# Tuning an antibody against a Fibrobacter NADAR protein

The target is a NADAR domain-containing protein from Fibrobacter. The site is a patch of helices and neighbouring loops, and the binder is an antibody Fv, made of a heavy-chain and a light-chain variable domain.

Target sequence: MPIKVTDKHVFFYHEWLSNFWNAPFEYKGRTFFCNEQAFMWEKAVLFGDKVMEEKILVASTPQEAKRLGRKVTPFDKEKWDSVRYQVMLDINYAKYSQVEDCKNRLLDPEFDGHAFVEASPRDRIWGIGLSVTNPNIDDPANWRGAISLERSSPRFATGWSRKRILRSPTVHFPIFSKQII

Starting design: VH: EVQLQESGPSLVKPSQTLSLTCSVTGDSITNSIWSWIRKFPGNKLEYMGYIYNKGDTYYHPSLKSRISITRDTSKNQYYLQLNSVTTEDTATYYCASDIKNVWGAGTTVTVSS VL: DIVLTQSPATLSVTPGDSVSLSCRASQSIYNILHWYQQKSHESPRLLIKYAKKSVSGIPSRFSGSGSGTDFTLSINSVETEDFGMYFCQQDLYFKSTFGGGTKLEIK

Co-folded model of the target and the binder:
Amino acid sequence: MPIKVTDKHVFFYHEWLSNFWNAPFEYKGRTFFCNEQAFMWEKAVLFGDKVMEEKILVASTPQEAKRLGRKVTPFDKEKWDSVRYQVMLDINYAKYSQVEDCKNRLLDPEFDGHAFVEASPRDRIWGIGLSVTNPNIDDPANWRGAISLERSSPRFATGWSRKRILRSPTVHFPIFSKQII
Amino acid sequence: EVQLQESGPSLVKPSQTLSLTCSVTGDSITNSIWSWIRKFPGNKLEYMGYIYNKGDTYYHPSLKSRISITRDTSKNQYYLQLNSVTTEDTATYYCASDIKNVWGAGTTVTVSS
Amino acid sequence: DIVLTQSPATLSVTPGDSVSLSCRASQSIYNILHWYQQKSHESPRLLIKYAKKSVSGIPSRFSGSGSGTDFTLSINSVETEDFGMYFCQQDLYFKSTFGGGTKLEIK
Repeated sequence: MPIKVTDKHVFFYHEWLSNFWNAPFEYKGRTFFCNEQAFMWEKAVLFGDKVMEEKILVASTPQEAKRLGRKVTPFDKEKWDSVRYQVMLDINYAKYSQVEDCKNRLLDPEFDGHAFVEASPRDRIWGIGLSVTNPNIDDPANWRGAISLERSSPRFATGWSRKRILRSPTVHFPIFSKQII
Repeated sequence: EVQLQESGPSLVKPSQTLSLTCSVTGDSITNSIWSWIRKFPGNKLEYMGYIYNKGDTYYHPSLKSRISITRDTSKNQYYLQLNSVTTEDTATYYCASDIKNVWGAGTTVTVSS
Repeated sequence: DIVLTQSPATLSVTPGDSVSLSCRASQSIYNILHWYQQKSHESPRLLIKYAKKSVSGIPSRFSGSGSGTDFTLSINSVETEDFGMYFCQQDLYFKSTFGGGTKLEIK
């Protein structure tokens, strides 16, 4: 149930691919315990919210980091939307370059050439609005929510593999996250 | 359509305070980031600072001891004060909406004895 | 401060020519770079936002490219109303800096 592999996609929910997964890593000179914490910290830094920067750094759960990030002020949605995908890619590069267990799972030959997709039946903002057991899950036309609209674009939904991660430090890989929107 | 217009003196003596007003139409000054930018005679631009929604401010470190940005929401205006001016403060001063990327026409201020 | 270096300082062209203006950042600014046109005695006019994003009311002959540190404004088939100053602005962290400008003038 947590992971489904098809010809084109690896669908996941609440697993080691999640932005909430506890896996400490170094990013921009600091230790973060999950992607969500680093992502919300970057948001606070981008908008100059020193109070939220400090609170996010000491947050103890991904849910707390997310809640604090929603309070970042000043906030410019267009500015955040323009950079947040690249920010998450940079964070994931740092995580998967450092966390050996996650790196080894990501580089499983079975996943070569696949896109990674969050199959969240309840999260239509970040996930695709379908469970891993849904028979229509592999067709992007059936995906729901803001992330699924982006995933219908060739530029977003595909195009990375474990080989690109190993061979190029500038290679970005697309992932789905509650915080990408 | 958002429009911004600067007003104030064109000549200020050294050691005095430069005071400028930005009048905004087409949007509320409580809804955005409102800034002051100046252009020196050599065409160099300097971002001076901003005021945001709840009255929070940012000031460029080089100006922090001398600059104040304030507002009057009932008039939909915000203000620049620059204390202890010298001839090096001679510039064209612009107000701007950072989120909308819209600038006023500018007002030239000369600091001279 | 993040330094933006524009080149060339002056570009002399004939109407109908196509041109490219460069802006280089001293560090990565993602795509948070905006292009402006300023004609004499006018306020700056936004042409391109976030490196590549079109602005309503701006002619399609203006386009932007680049990310990270190297950015380009392109004008396809320059028209007589296009002559003036062009400058780039970075707005990473709401602490804007500006390029020195490129003057586009008639040959």

Numbering runs sequentially along each chain. At the start, the light chain covers target Val45 to Phe47 and a helical stretch from target Glu78 to Val87, while the heavy chain meets a loop at target Pro74 and Asp76. Each round alters the current lead, meaning the best design so far. All structures and outcomes here come from computation, not measurement.

## Round 1

Q: What does light-chain Asn31→Gly/Tyr93→Arg do?

A: The modelled interaction gets weaker, so the starting design stays. In CDR-L1, glycine loses the hydrogen bond Asn31 makes to the backbone of target Ser82. In CDR-L3, Tyr93 rests against target Val45 and Leu46, whereas arginine keeps only Val45. Either loss could be responsible.

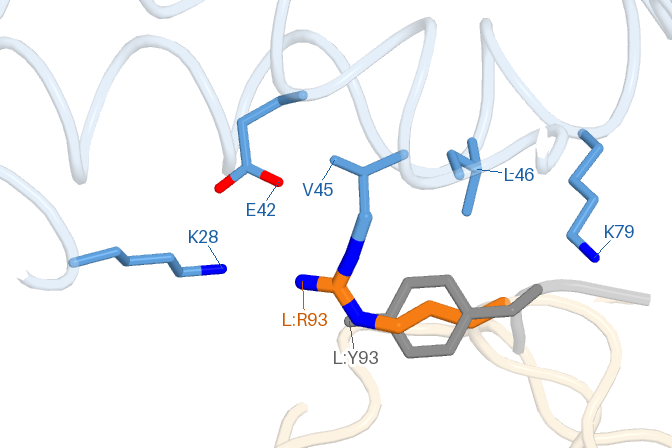
Light-chain Tyr93→Arg, with the old side chain in gray, the new one in orange and target residues, including Val45 and Leu46, in blue. The close-ups each come from a single predicted structure, whose polar contacts are dashed; the description keeps to bonds found in a majority of the models.

## Round 2

Q: How does light-chain Tyr50→Asn, in CDR-L2, fare?

A: It is predicted to bind far worse and is dropped. The tyrosine lies against target Glu78, Lys79 and Ser82. The variant has no reliable placement to inspect, but a small amide probably cannot cover this helix as a broad ring does.

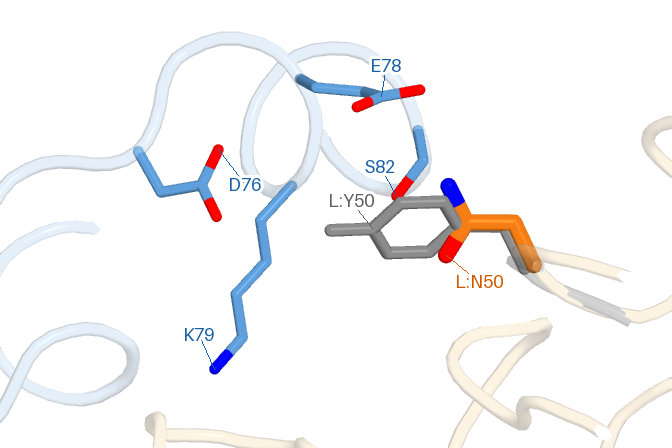
Light-chain Tyr50→Asn, overlaid on the current lead's pose beside target Glu78, Lys79 and Ser82.

## Round 3

Q: What comes of light-chain Ile32→Thr, in CDR-L1?

A: Predicted binding is about the same, and isoleucine stays. Its packing against target Lys79 and Val83 gives way to glancing contact with those two and Ser82. Light-chain Tyr30 gains a hydrogen bond to target Asp90, while light-chain Phe94 loses touch with target Pro74, so gains and losses may cancel.

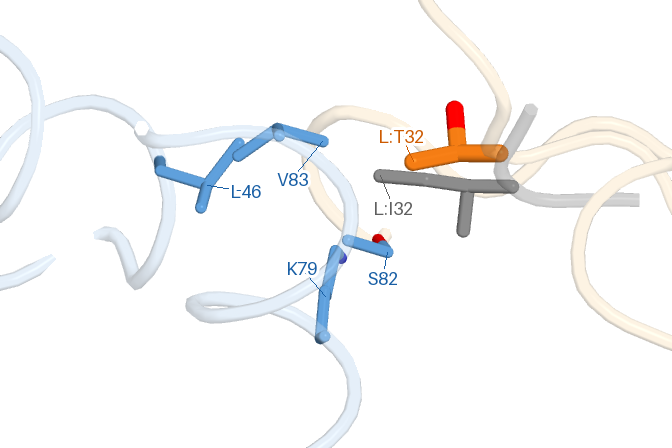
Light-chain Ile32→Thr near target Lys79, Ser82 and Val83.

## Round 4

Q: What happens with light-chain Tyr30→Gln/Tyr50→Phe?

A: The pair is far inferior by the score and is discarded. In the current lead, Tyr30 of CDR-L1 covers target Val83, Gln86 and Val87, along the helix that Tyr50 also touches. One substitution removes a ring and the other a hydroxyl, but they come together and yield no dependable structure, so neither can be singled out.

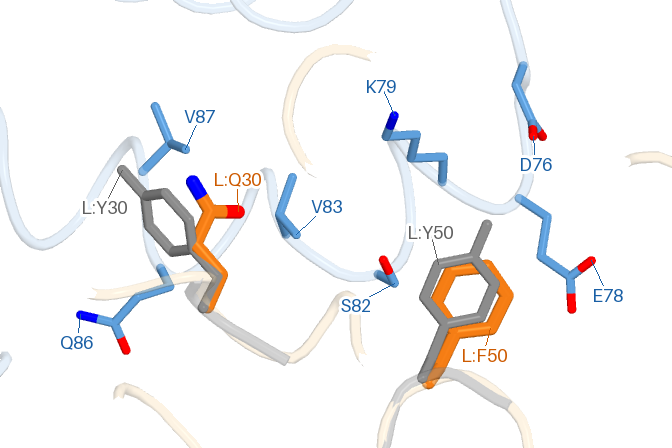
Light-chain Tyr30→Gln/Tyr50→Phe, superimposed on the current lead's pose near target Glu78, Lys79, Val83 and Val87.

## Round 5

Q: What about light-chain Tyr93→Ser?

A: The modelled interaction hardly changes, so tyrosine remains. Serine replaces the ring's packing against target Val45 and Leu46 with hydrogen bonds to their backbone, apparently a fair exchange. Light-chain Asn31 also gains a hydrogen bond to target Ser82, and light-chain Phe94 a contact with target Asp76.

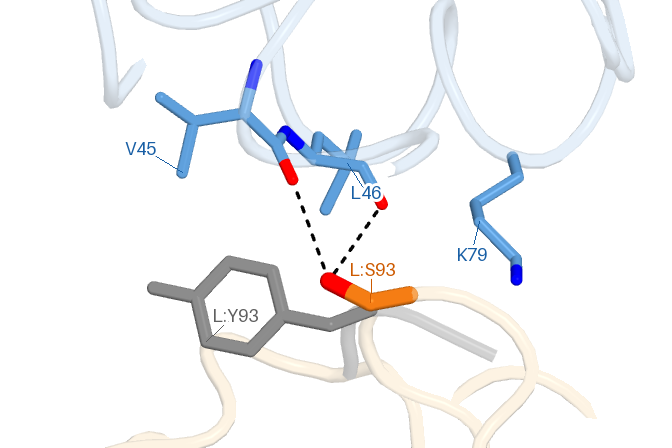
Light-chain Tyr93→Ser beside target Val45, Leu46 and Lys79.

## Round 6

Q: What is the effect of heavy-chain Ser32→Gly, in CDR-H1?

A: It is predicted to boost binding and joins the current lead. Neither residue holds a lasting contact with the target, but two hydrogen bonds appear elsewhere: heavy-chain Asn53 to target Thr73, and light-chain Tyr50 to the backbone of target Lys79. Glycine allows more backbone shapes, which may let the antibody settle differently.

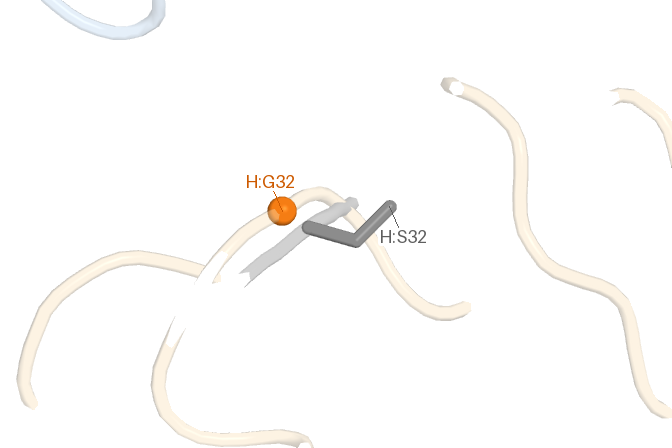
Heavy-chain Ser32→Gly, with no target residue near enough to draw.

## Round 7

Q: How does light-chain Ile32→Tyr compare?

A: It is predicted to bind far more weakly and is set aside. Isoleucine nestles against target Lys79 and Val83, while the variant cannot be placed with confidence. Since the smaller threonine is tolerated, a bulky ring plausibly crowds this spot.

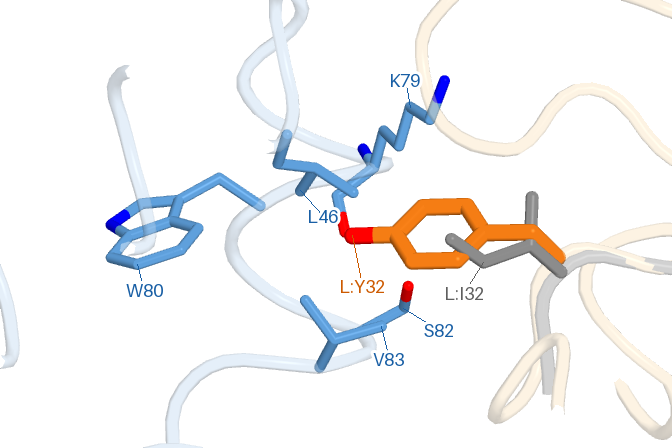
Light-chain Ile32→Tyr, overlaid on the current lead's pose near target Lys79, Trp80 and Val83.

## Round 8

Q: What follows from light-chain Tyr50→Arg/Tyr93→Trp?

A: The modelled interaction gets much weaker, and both tyrosines stay. Tyr50 normally lies across target Glu78, Lys79 and Ser82 and bonds to the Lys79 backbone, while Tyr93 covers target Val45 and Leu46. No trustworthy arrangement emerges for the variant. Round 2 makes the loss of Tyr50 a suspect, though tryptophan's bulk could also matter.

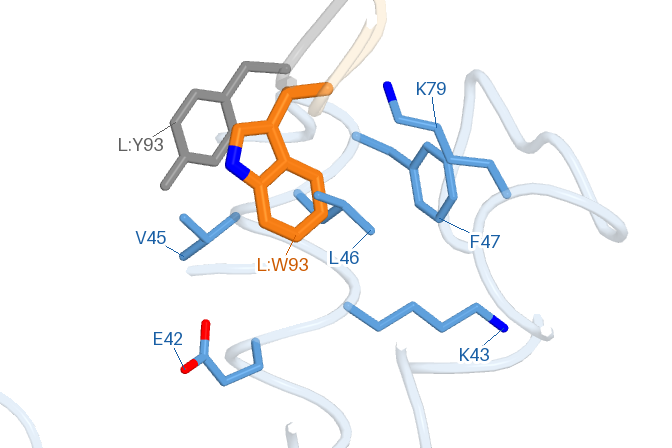
Light-chain Tyr93→Trp, superimposed on the current lead's pose by target Val45, Leu46 and Phe47.

## Round 9

Q: And light-chain Tyr93→Asp?

A: This is predicted to diminish binding sharply and is not kept. The new contacts are too uncertain to read. Size alone is an unlikely cause, given serine's result. More likely, a carboxylate pays heavily for shedding water where tyrosine meets the nonpolar target Val45 and Leu46.

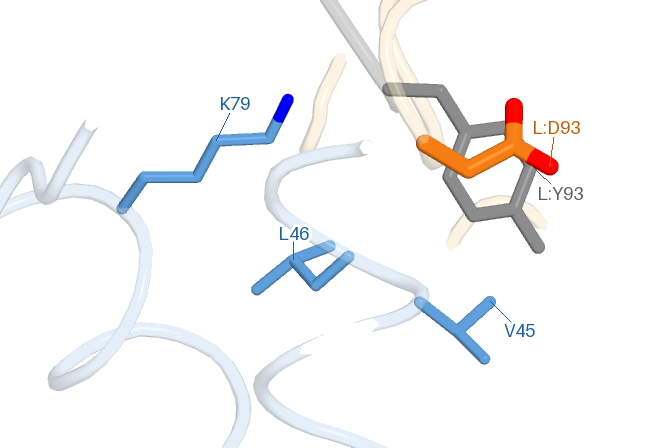
Light-chain Tyr93→Asp with target Val45, Leu46 and Lys79.

## Round 10

Q: Where does light-chain Tyr93→His land?

A: It is about level by the score, leaving the current lead in place. Histidine keeps tyrosine's packing against target Val45 and, like serine, hydrogen-bonds to the backbone of target Val45 and Leu46. Light-chain Asp91 also gains a salt bridge to target Lys79. These polar contacts may offset the reduced packing.

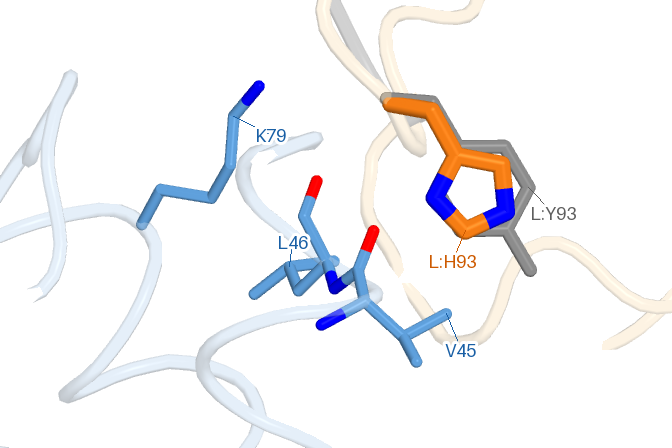
Light-chain Tyr93→His next to target Val45, Leu46 and Lys79.

## Round 11

Q: What does light-chain Asn31→Asp bring?

A: The variant is predicted to bind far worse, so asparagine stays. Asn31 touches target Ser82 and hydrogen-bonds to its backbone. Aspartate has a similar shape, but is charged and has no side-chain hydrogen to donate. That could break the bond, though there is no reliable structure to confirm it.

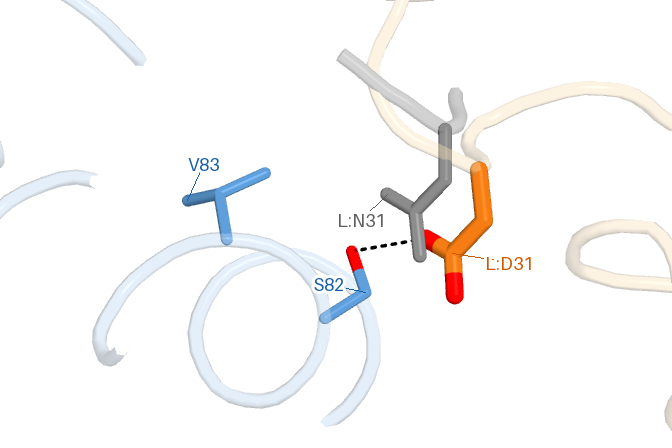
Light-chain Asn31→Asp beside target Ser82 and Val83.

## Round 12

Q: How does heavy-chain Ile99→Glu/light-chain Phe94→Asn, in the two CDR3 loops, fare?

A: The modelled interaction gets stronger, and both substitutions are carried forward. Phe94 leans on target Phe47, Pro74 and Lys79; asparagine still touches Phe47 and hydrogen-bonds to its backbone and to Lys79. Light-chain Asp91 gains a salt bridge to that same lysine. Glu99, like isoleucine, contacts target Asp76, but brings two negative charges together, which offers no obvious benefit.

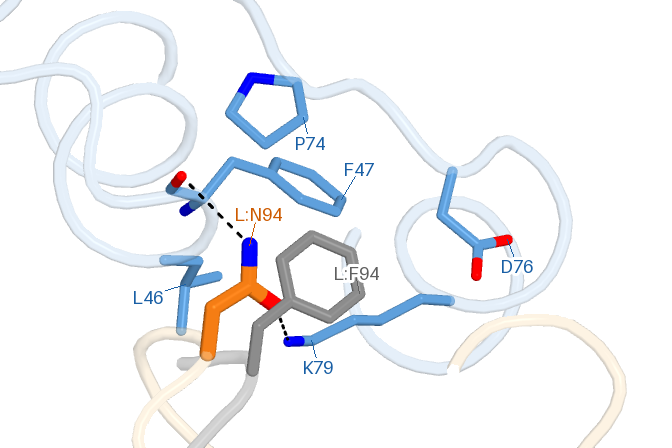
Light-chain Phe94→Asn among target Phe47, Pro74, Asp76 and Lys79.

## Round 13

Q: What happens with light-chain Asn94→Phe, keeping heavy-chain Glu99?

A: The reversal is inferior by the score, so Asn94 stays. Phenylalanine recovers its packing against target Phe47, Pro74 and Lys79 but forfeits both hydrogen bonds. This isolates a predicted benefit for asparagine in this design, probably from those bonds. Whether Glu99 helps remains open.

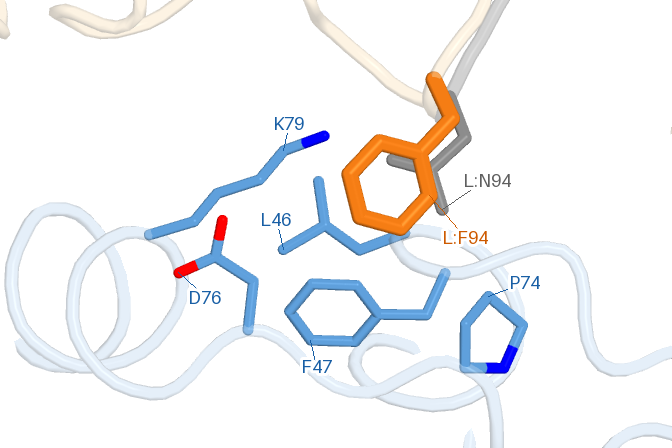
Light-chain Asn94→Phe with target Phe47, Pro74 and Lys79.

## Round 14

Q: What results from light-chain Asp91→Glu, in CDR-L3?

A: Predicted binding barely moves, and aspartate is retained. Glutamate keeps the hydrogen bond from its own backbone to target Lys79 but loses the salt bridge. Possibly in compensation, light-chain Tyr30 reaches target Leu46, and light-chain Asn94 bonds to the backbone of target Pro74.

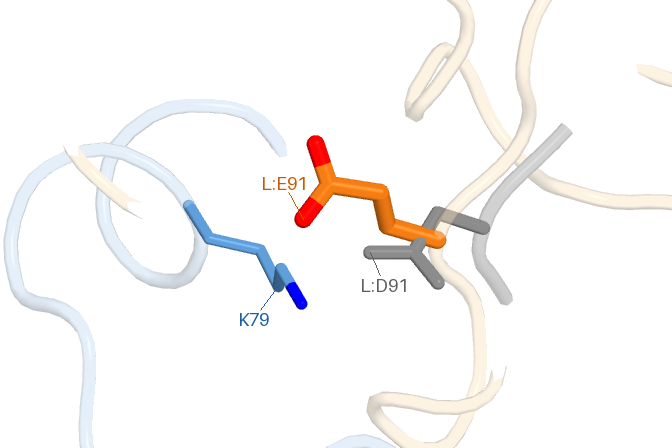
Light-chain Asp91→Glu beside target Lys79.

## Round 15

Q: How about light-chain Tyr30→Met?

A: It is predicted to bind about as well, and the current lead stands. Methionine preserves the packing against target Val83, Gln86 and Val87, without the hydrogen bonds that Tyr30 now makes to target Lys28 and Asp90. Covering the surface seems to matter more than those bonds.

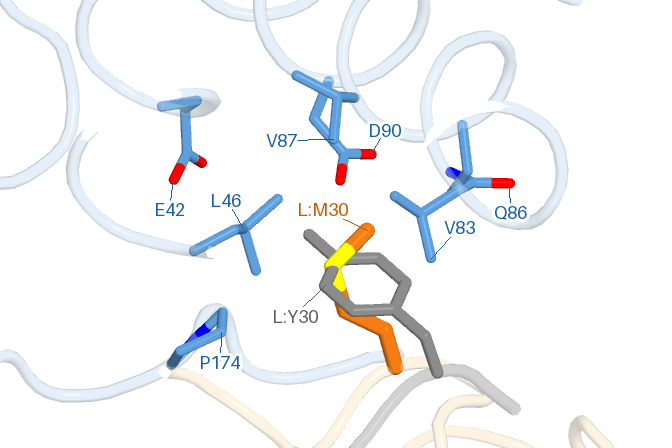
Light-chain Tyr30→Met near target Val83, Gln86, Val87 and Asp90.

## Round 16

Q: What does heavy-chain Tyr52→Asn, in CDR-H2, do?

A: The variant is predicted to bind more tightly and becomes the current lead. Both side chains touch target Pro74, but heavy-chain Asn53 now meets that proline too, and heavy-chain Lys54 rests against target Thr73. The smaller residue may let the loop draw closer, outweighing the packing lost between light-chain Leu92 and target Leu46, and between light-chain Asn94 and target Phe47.

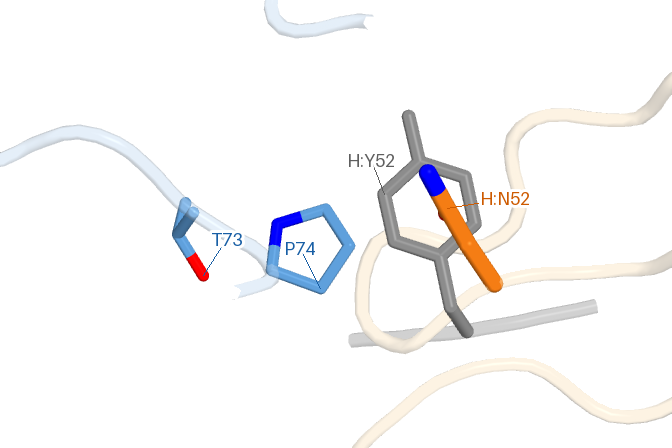
Heavy-chain Tyr52→Asn beside target Thr73 and Pro74.

## What this target wants

The best design carries heavy-chain Ser32→Gly/Tyr52→Asn/Ile99→Glu and light-chain Phe94→Asn. It is predicted to bind far better than the start, with moderate confidence in the modelled interface.

Final design: VH: EVQLQESGPSLVKPSQTLSLTCSVTGDSITNGIWSWIRKFPGNKLEYMGYINNKGDTYYHPSLKSRISITRDTSKNQYYLQLNSVTTEDTATYYCASDEKNVWGAGTTVTVSS VL: DIVLTQSPATLSVTPGDSVSLSCRASQSIYNILHWYQQKSHESPRLLIKYAKKSVSGIPSRFSGSGSGTDFTLSINSVETEDFGMYFCQQDLYNKSTFGGGTKLEIK

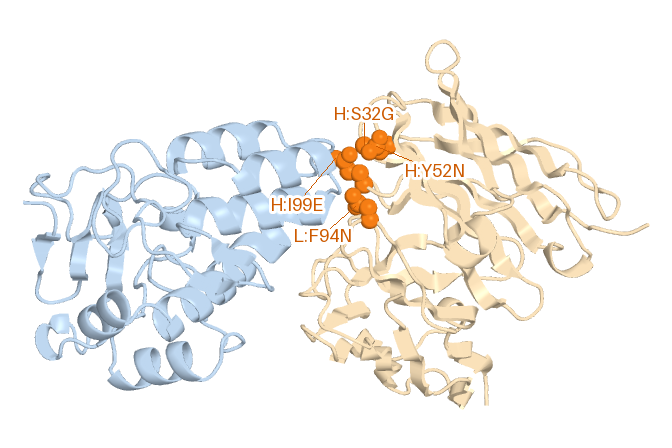
The final complex, with the target in pale blue, the binder in pale orange and side chains that differ from the start as orange spheres.

The predictions favor a light chain that closely covers the target helix from Glu78 to Val87. That means tyrosine at light-chain 50, a neutral amide at 31, a modest side chain such as isoleucine or threonine at 32, and a sizeable packing group such as tyrosine or methionine at 30. Target Lys79 takes polar partners in light-chain Asn94 and Asp91, while light-chain Lys49 and Lys53, never varied, form salt bridges with target Glu78. Facing target Val45 and Leu46, light-chain 93 accepts tyrosine, serine or histidine.

On the heavy chain, the predictions favor glycine at 32 and asparagine at 52, which appear to help CDR-H2 engage target Thr73 and Pro74. On the light chain, they argue against aspartate at 31 or 93, a bulky ring at 32, phenylalanine in place of Asn94, and giving up Tyr50.